Q: The target is a bacterial winged helix-turn-helix transcriptional regulator: MFGENGEKNQSDAKRASRILECLSSPIRLLIVCSLIDGAKNVSAFTSKIGTTKGNISQHLRILEDNGILESEKKGNKVFYSIKNKKIIKLIKEVKKVCQKEKL

The starting binder is a nanobody: QVQLVESGGGLVQAGGSLRLSCAASESISSFFVVGWFRQAPGPEREFVATIFMLEGNTYYRNSVKGRFTISRDNAKNTVYLQMNNMKPEDTAVYYCAALTLLSISGDNLEWYWGQGTQVTVSS

Backbone model:
């Protein structure tokens, strides 16, 4: 039985807050940035970001649970990609804000 | 542009210690990540140790955990790698590297790299 309230009214504020909270972590931001080019498995991140496989796996799970990433199993490997391409536009706007503050 | 200068490399006997230094041209507190990578004779440059500047969390390659320690001195604008109980397999060119948000352009994650410092561990 679905709840009477549904998710619409409460979820707008909570979803926006969750997205911002997820992207406020430096490592999660770097993970999402590294996925702009396409899907990657966990081992691609360790060499690129310079951290452990366990740390990357923890953050990928958080990003997937919050709807920022999605995963696909191919053989014995799991590949992650950006679920909502509008996240890419959001990151680019954040970079513009940081650049303008230096002007 | 960001410039990173490594020092402290050299020859050391197995079991010995070295401390590498990485001086940055910009404040290290402005970086997301600063760390050390190394390249031995062979195929790939590998992660050794990193420090995430905002939270202070440190991460190590398993083979160096417990022997190497990454640290920082914000006043001296320097990141260090203390390497203890060194082994012949630690022989490599060690590179200091840094990421900022603004270095995410084109390829999305563009590390700034130092020129590297040779570390040789004799048996």

How does it sit?

A: Numbering is sequential along each chain, with no antibody scheme. CDR3 lies across target helices, reaching L30, C33, K48 and K95. CDR2 meets target P26, I27 and the loop around G50, while F32 in CDR1 rests against target P26, L29 and L30. All structures and binding effects here are computed estimates that only experiments could confirm.

Q: What happens with F32N in CDR1, plus I104K and N108G in CDR3?

A: Predicted binding is improved, and this mutant becomes the parent, the design that further substitutions build on. Binder positions 32 and 104 give up their hydrophobic contacts, but G108 gains a backbone hydrogen bond to target K95, and binder L101 and L109 now reach target C33. Glycine's flexibility may let CDR3 settle differently, though no single substitution can be credited.

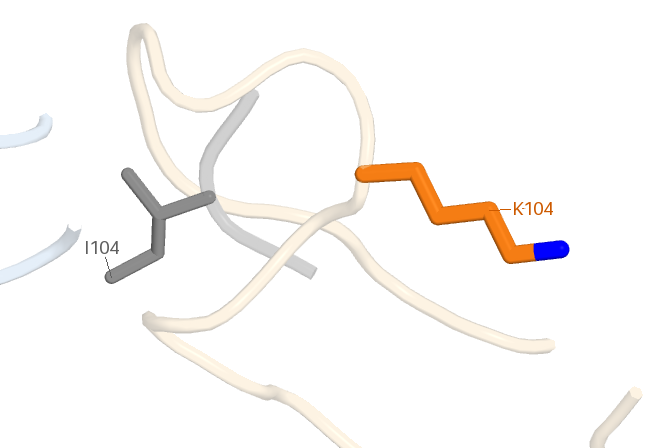
I104K, with no target residue near enough to draw; close-ups show old side chains in gray, new ones in orange and target residues in blue. Only one of the repeated predictions is pictured each time, with dashes for its possible hydrogen bonds; the description keeps to bonds found in a majority of the models.

Q: And L99I, L102P and S103V, all in CDR3?

A: This is a poorer predicted binder. Position 99 loses target L30, position 102 loses target C98, and V103 only grazes the target. Branching near the backbone and proline's rigidity may keep the loop from fitting.

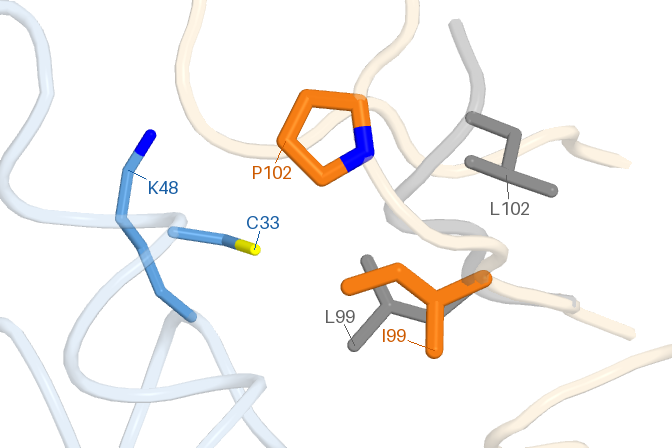
L102P and L99I, with target C33 and K48.

Q: What about L54I in CDR2, with L102T and D107E in CDR3?

A: Predicted binding is greatly reduced. In the parent, the two leucines meet target P26 and C98, and D107 brushes target I36. The mutant cannot be placed reliably, so contacts offer no explanation.

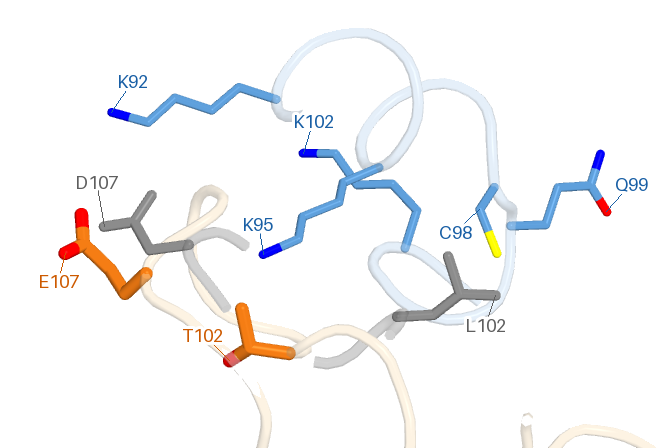
D107E and L102T, with target K92, K95, C98, Q99 and K102.

Q: How do E55M in CDR2 and L102Q and L109F in CDR3 fare?

A: They give a much poorer predicted binder, whose position is uncertain. The original residues touch target P26, C98 and the L30/C33/S34 patch, respectively. Phenylalanine may be too bulky for that patch, but the cause is unresolved.

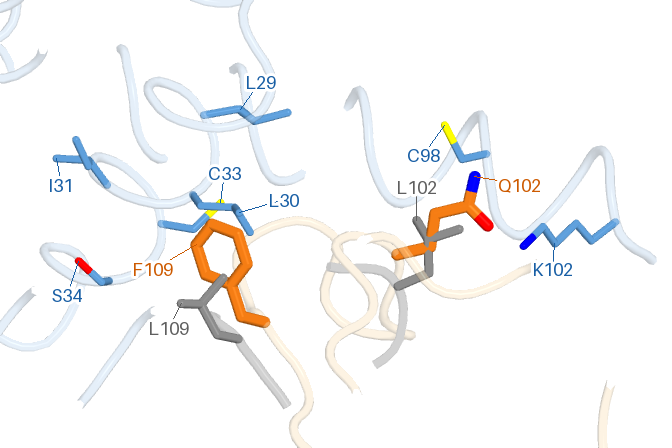
L109F and L102Q on the parent's pose, near target L30, C33, S34 and C98.

Q: What do L101F and S103Y do in CDR3?

A: Predicted binding is improved, and both are carried forward. Binder L101 touched target L29, L30 and C33; F101 leaves L30 but adds I91, V94 and K95, bridging two helices. A broad ring plausibly suits this largely hydrophobic site. Y103, like the serine, only skims target Q99. Binder F37 and D107 also gain contacts, with target S47 and K92.

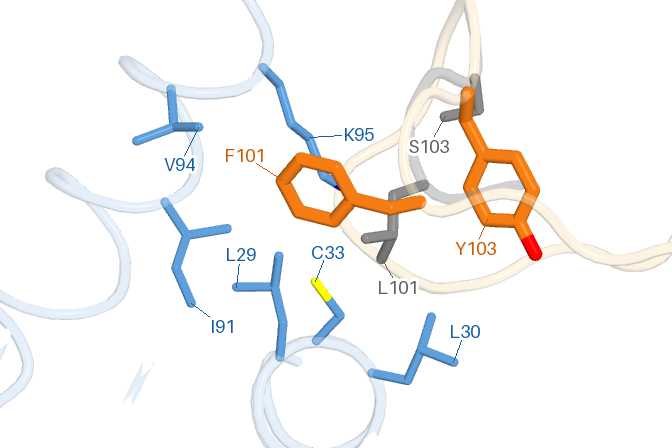
L101F and S103Y, with target L29, L30, C33, I91, V94 and K95.

Q: Take N32H in CDR1, with T50L and F52L in CDR2.

A: Predicted binding is sharply reduced, and no dependable arrangement emerges. In the parent, N32 brushes target L30, T50 hydrogen-bonds to the backbone of target G50, and F52 covers target I27, I49 and T51. Leucine has no hydroxyl to offer at position 50, which may contribute.

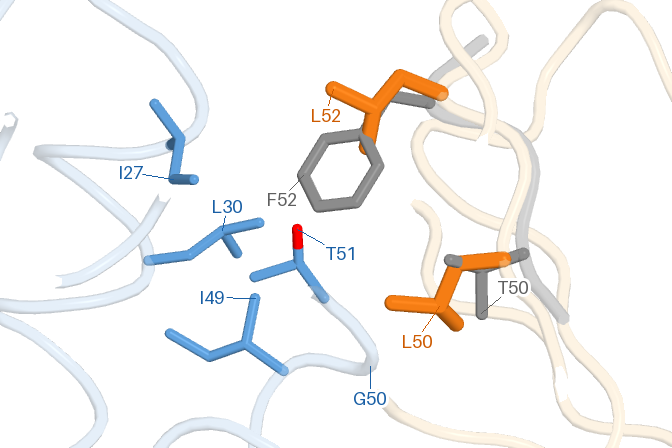
F52L and T50L on the parent's pose, near target I27, I49, G50 and T51.

Q: And T50S with F52I?

A: This too is a far poorer predicted binder. Binder S50 keeps the hydrogen bond but no longer nestles against target G50, and I52 retains only target I27. Threonine's methyl group and the ring at 52 may both help fit this loop.

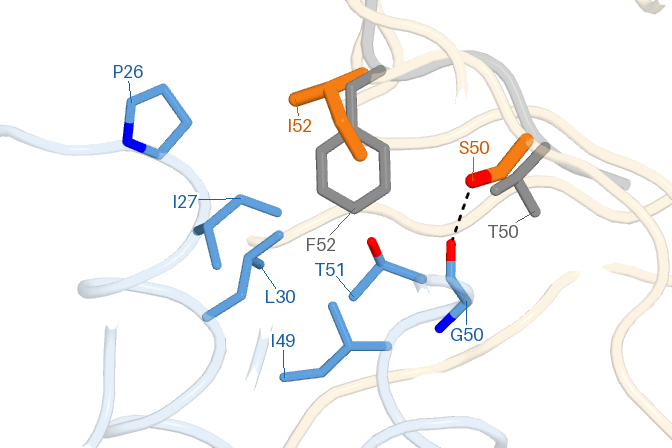
F52I and T50S, with target I27, I49, G50 and T51.

Q: What comes of K104D and L109W in CDR3?

A: Predicted binding is heavily reduced. Position 104 skims target Q99 either way. W109 drops target C33 and reaches K48 and I49, while binder F101 and L102 lose target V94 and C98. The large ring may displace CDR3, and a new salt bridge from binder D107 to target K48 evidently does not compensate.

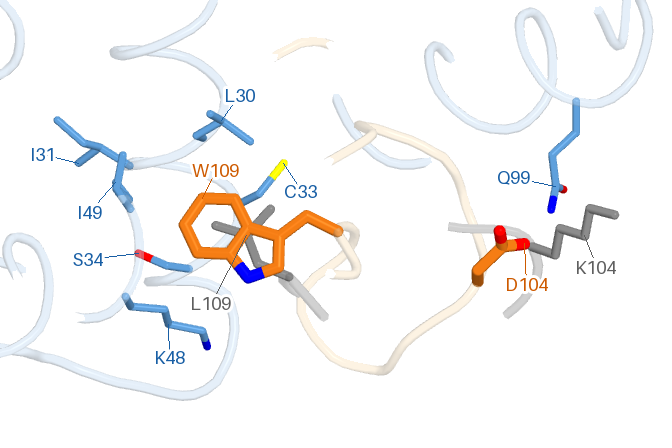
L109W and K104D, with target L30, C33, S34, K48, I49 and Q99.

Q: How about F101V and D107W, in the same loop?

A: The mutant is a much poorer predicted binder. V101 reaches only target L30 and C33, abandoning the second helix. W107 lies against target I36, K92 and K95, but lacks the aspartate's salt bridge to K92 and backbone hydrogen bond to K95. Either loss could matter.

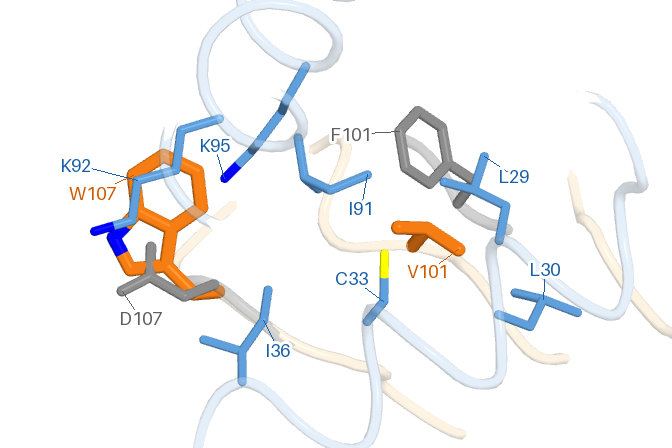
F101V and D107W, with target L30, C33, I36, K92 and K95.

Q: What do L102I and G106K do there?

A: Predicted binding is essentially unchanged, so the parent stays. I102 keeps target C98 and trades K95 for Q99, adding a backbone hydrogen bond. G106 hardly met the target, and K106 makes no lasting contact. A similarly sized hydrophobic residue seems acceptable at 102.

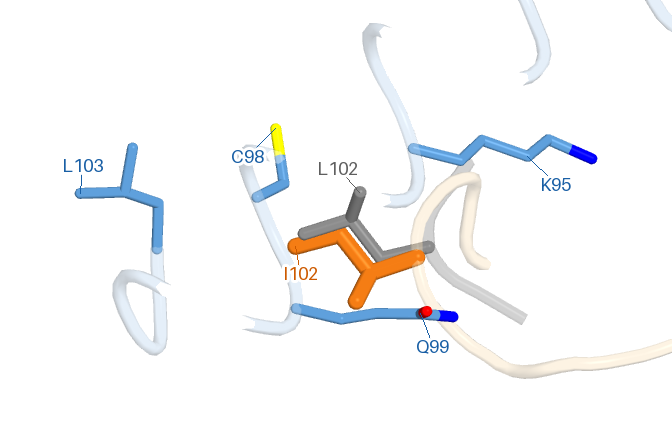
L102I, with target K95, C98, Q99 and L103.

Q: And F52Q in CDR2 with L102Y in CDR3?

A: Predicted binding is reduced. Q52 keeps target I27 but loses I49 and T51, and Y102 lets go of target K95 and C98. Tyrosine may not fit where leucine did, although both sites suffer.

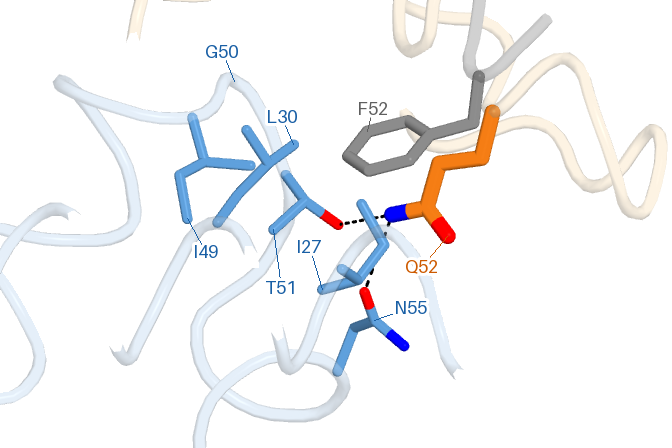
F52Q, with target I27, I49, G50, T51 and N55.

Q: What about F52V with Y103Q?

A: It is a poorer predicted binder. V52 holds only target I27, while position 103 still just brushes target Q99. That makes the lost ring at 52 the likelier cause.

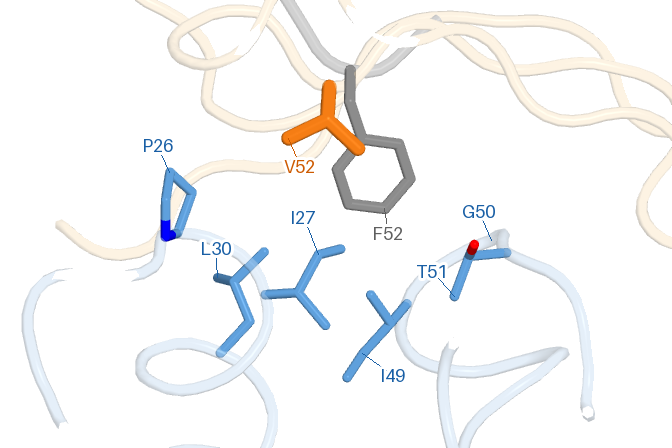
F52V, with target I27, I49, G50 and T51.

Q: How do Y59H in CDR2 and D107L in CDR3 turn out?

A: They leave predicted binding reduced. The shorter H59 hydrogen-bonds to target T51 instead of N55 and loses target T52. L107 touches target I36 and K92 but cannot pair with the lysine's charge, and the backbone bond to target K95 disappears. Hydrophobic contact seems a weak replacement here.

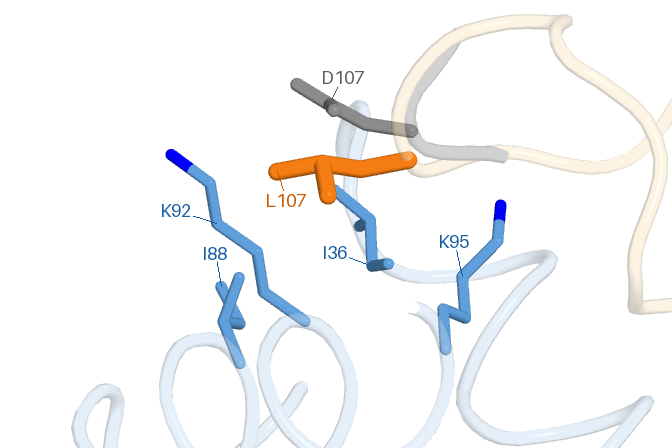
D107L, with target I36, I88, K92 and K95.

Q: What of F101I and G108N in CDR3?

A: Predicted binding is reduced. I101 meets target L29, L30 and C33 but misses I91, V94 and K95. The restored N108 grazes target D37 rather than C33 and K95, and binder D107 loses its salt bridge. Shorter reach, a stiffer loop or both could be responsible.

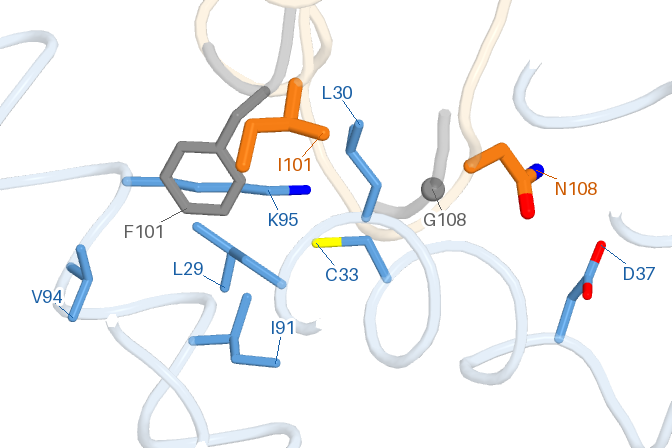
F101I and G108N, with target L29, L30, C33, D37, I91, V94 and K95.

Q: And F101A with L102V?

A: The result is a poorer predicted binder. Both smaller side chains make only glancing contact, probably leaving hydrophobic surface uncovered. Binder D107 also leaves target K92 for the vicinity of target D37, a like charge.

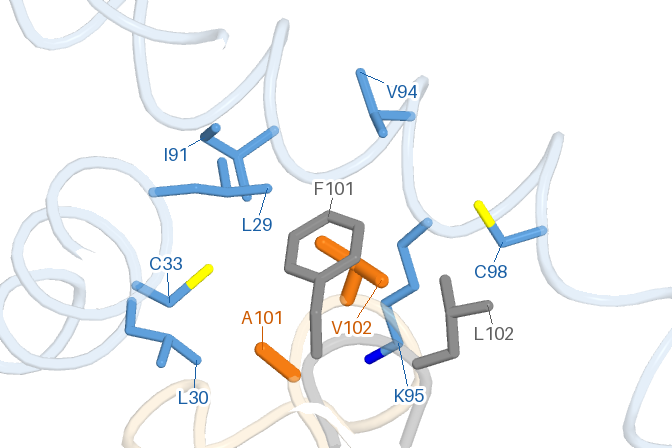
F101A and L102V, with target L29, L30, C33, I91, V94, K95 and C98.

Q: What happens with F101W and L109I?

A: Predicted binding is about the same, and the parent is kept. W101 preserves the phenylalanine's contacts and adds a backbone hydrogen bond to target K95. I109 keeps target S34 but exchanges L30 and C33 for K48. Either ring appears to suit position 101, though a gain and a loss could be cancelling.

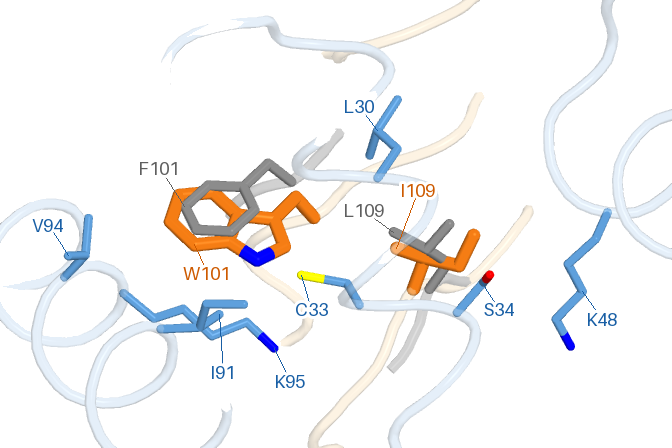
F101W and L109I, with target L30, C33, S34, K48, I91, V94 and K95.

Q: How do F52H and G56N fare in CDR2?

A: Predicted binding is improved, and both are kept. H52 gives up the contacts with target I27, I49 and T51 but hydrogen-bonds to the backbone of target G50. Position 56 stays clear of the target before and after. Histidine may succeed by combining a flat ring with a polar group, though an indirect effect of N56 remains possible.

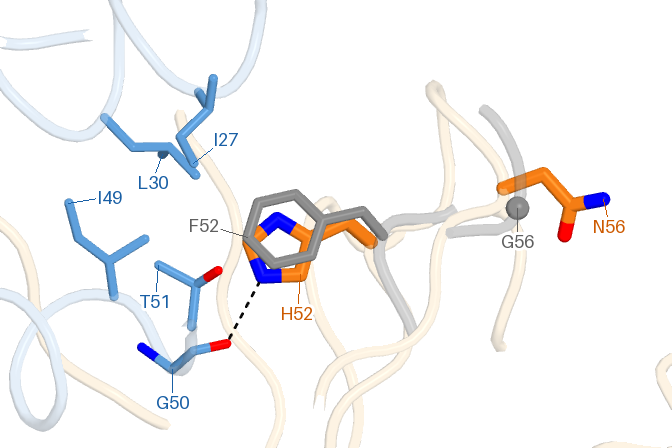
F52H and G56N, with target I27, L30, I49, G50 and T51.

Q: Which design is best overall?

A: That last mutant, carrying F32N, F52H, G56N, L101F, S103Y, I104K and N108G: QVQLVESGGGLVQAGGSLRLSCAASESISSFNVVGWFRQAPGPEREFVATIHMLENNTYYRNSVKGRFTISRDNAKNTVYLQMNNMKPEDTAVYYCAALTFLYKSGDGLEWYWGQGTQVTVSS

It is a far better predicted binder than the start, with a moderately confident modelled interface.

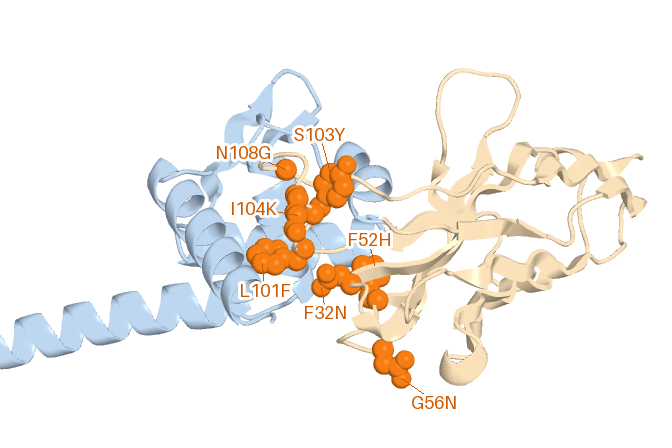
The final complex, with the target pale blue, the binder pale orange and side chains that differ from the start as orange spheres.

Q: So what does this target want from a binder?

A: In CDR3, the predictions favor an aromatic residue at 101, spanning target L29 and C33 to I91, V94 and K95. They favor leucine or isoleucine at 102 and 109, aspartate at 107 facing target K92, and possibly glycine at 108. In CDR2, they favor threonine at 50 and histidine at 52, both bonding to the backbone of target G50, and tyrosine at 59, reaching target N55. Binder F47 and W111, never varied, flank the same target loop.

The predictions disfavor smaller, non-aromatic residues at 101, bulky rings at 102 or 109, ringless side chains at 52, and replacing T50 or D107. Every substitution came with others, so each of these preferences is an inference.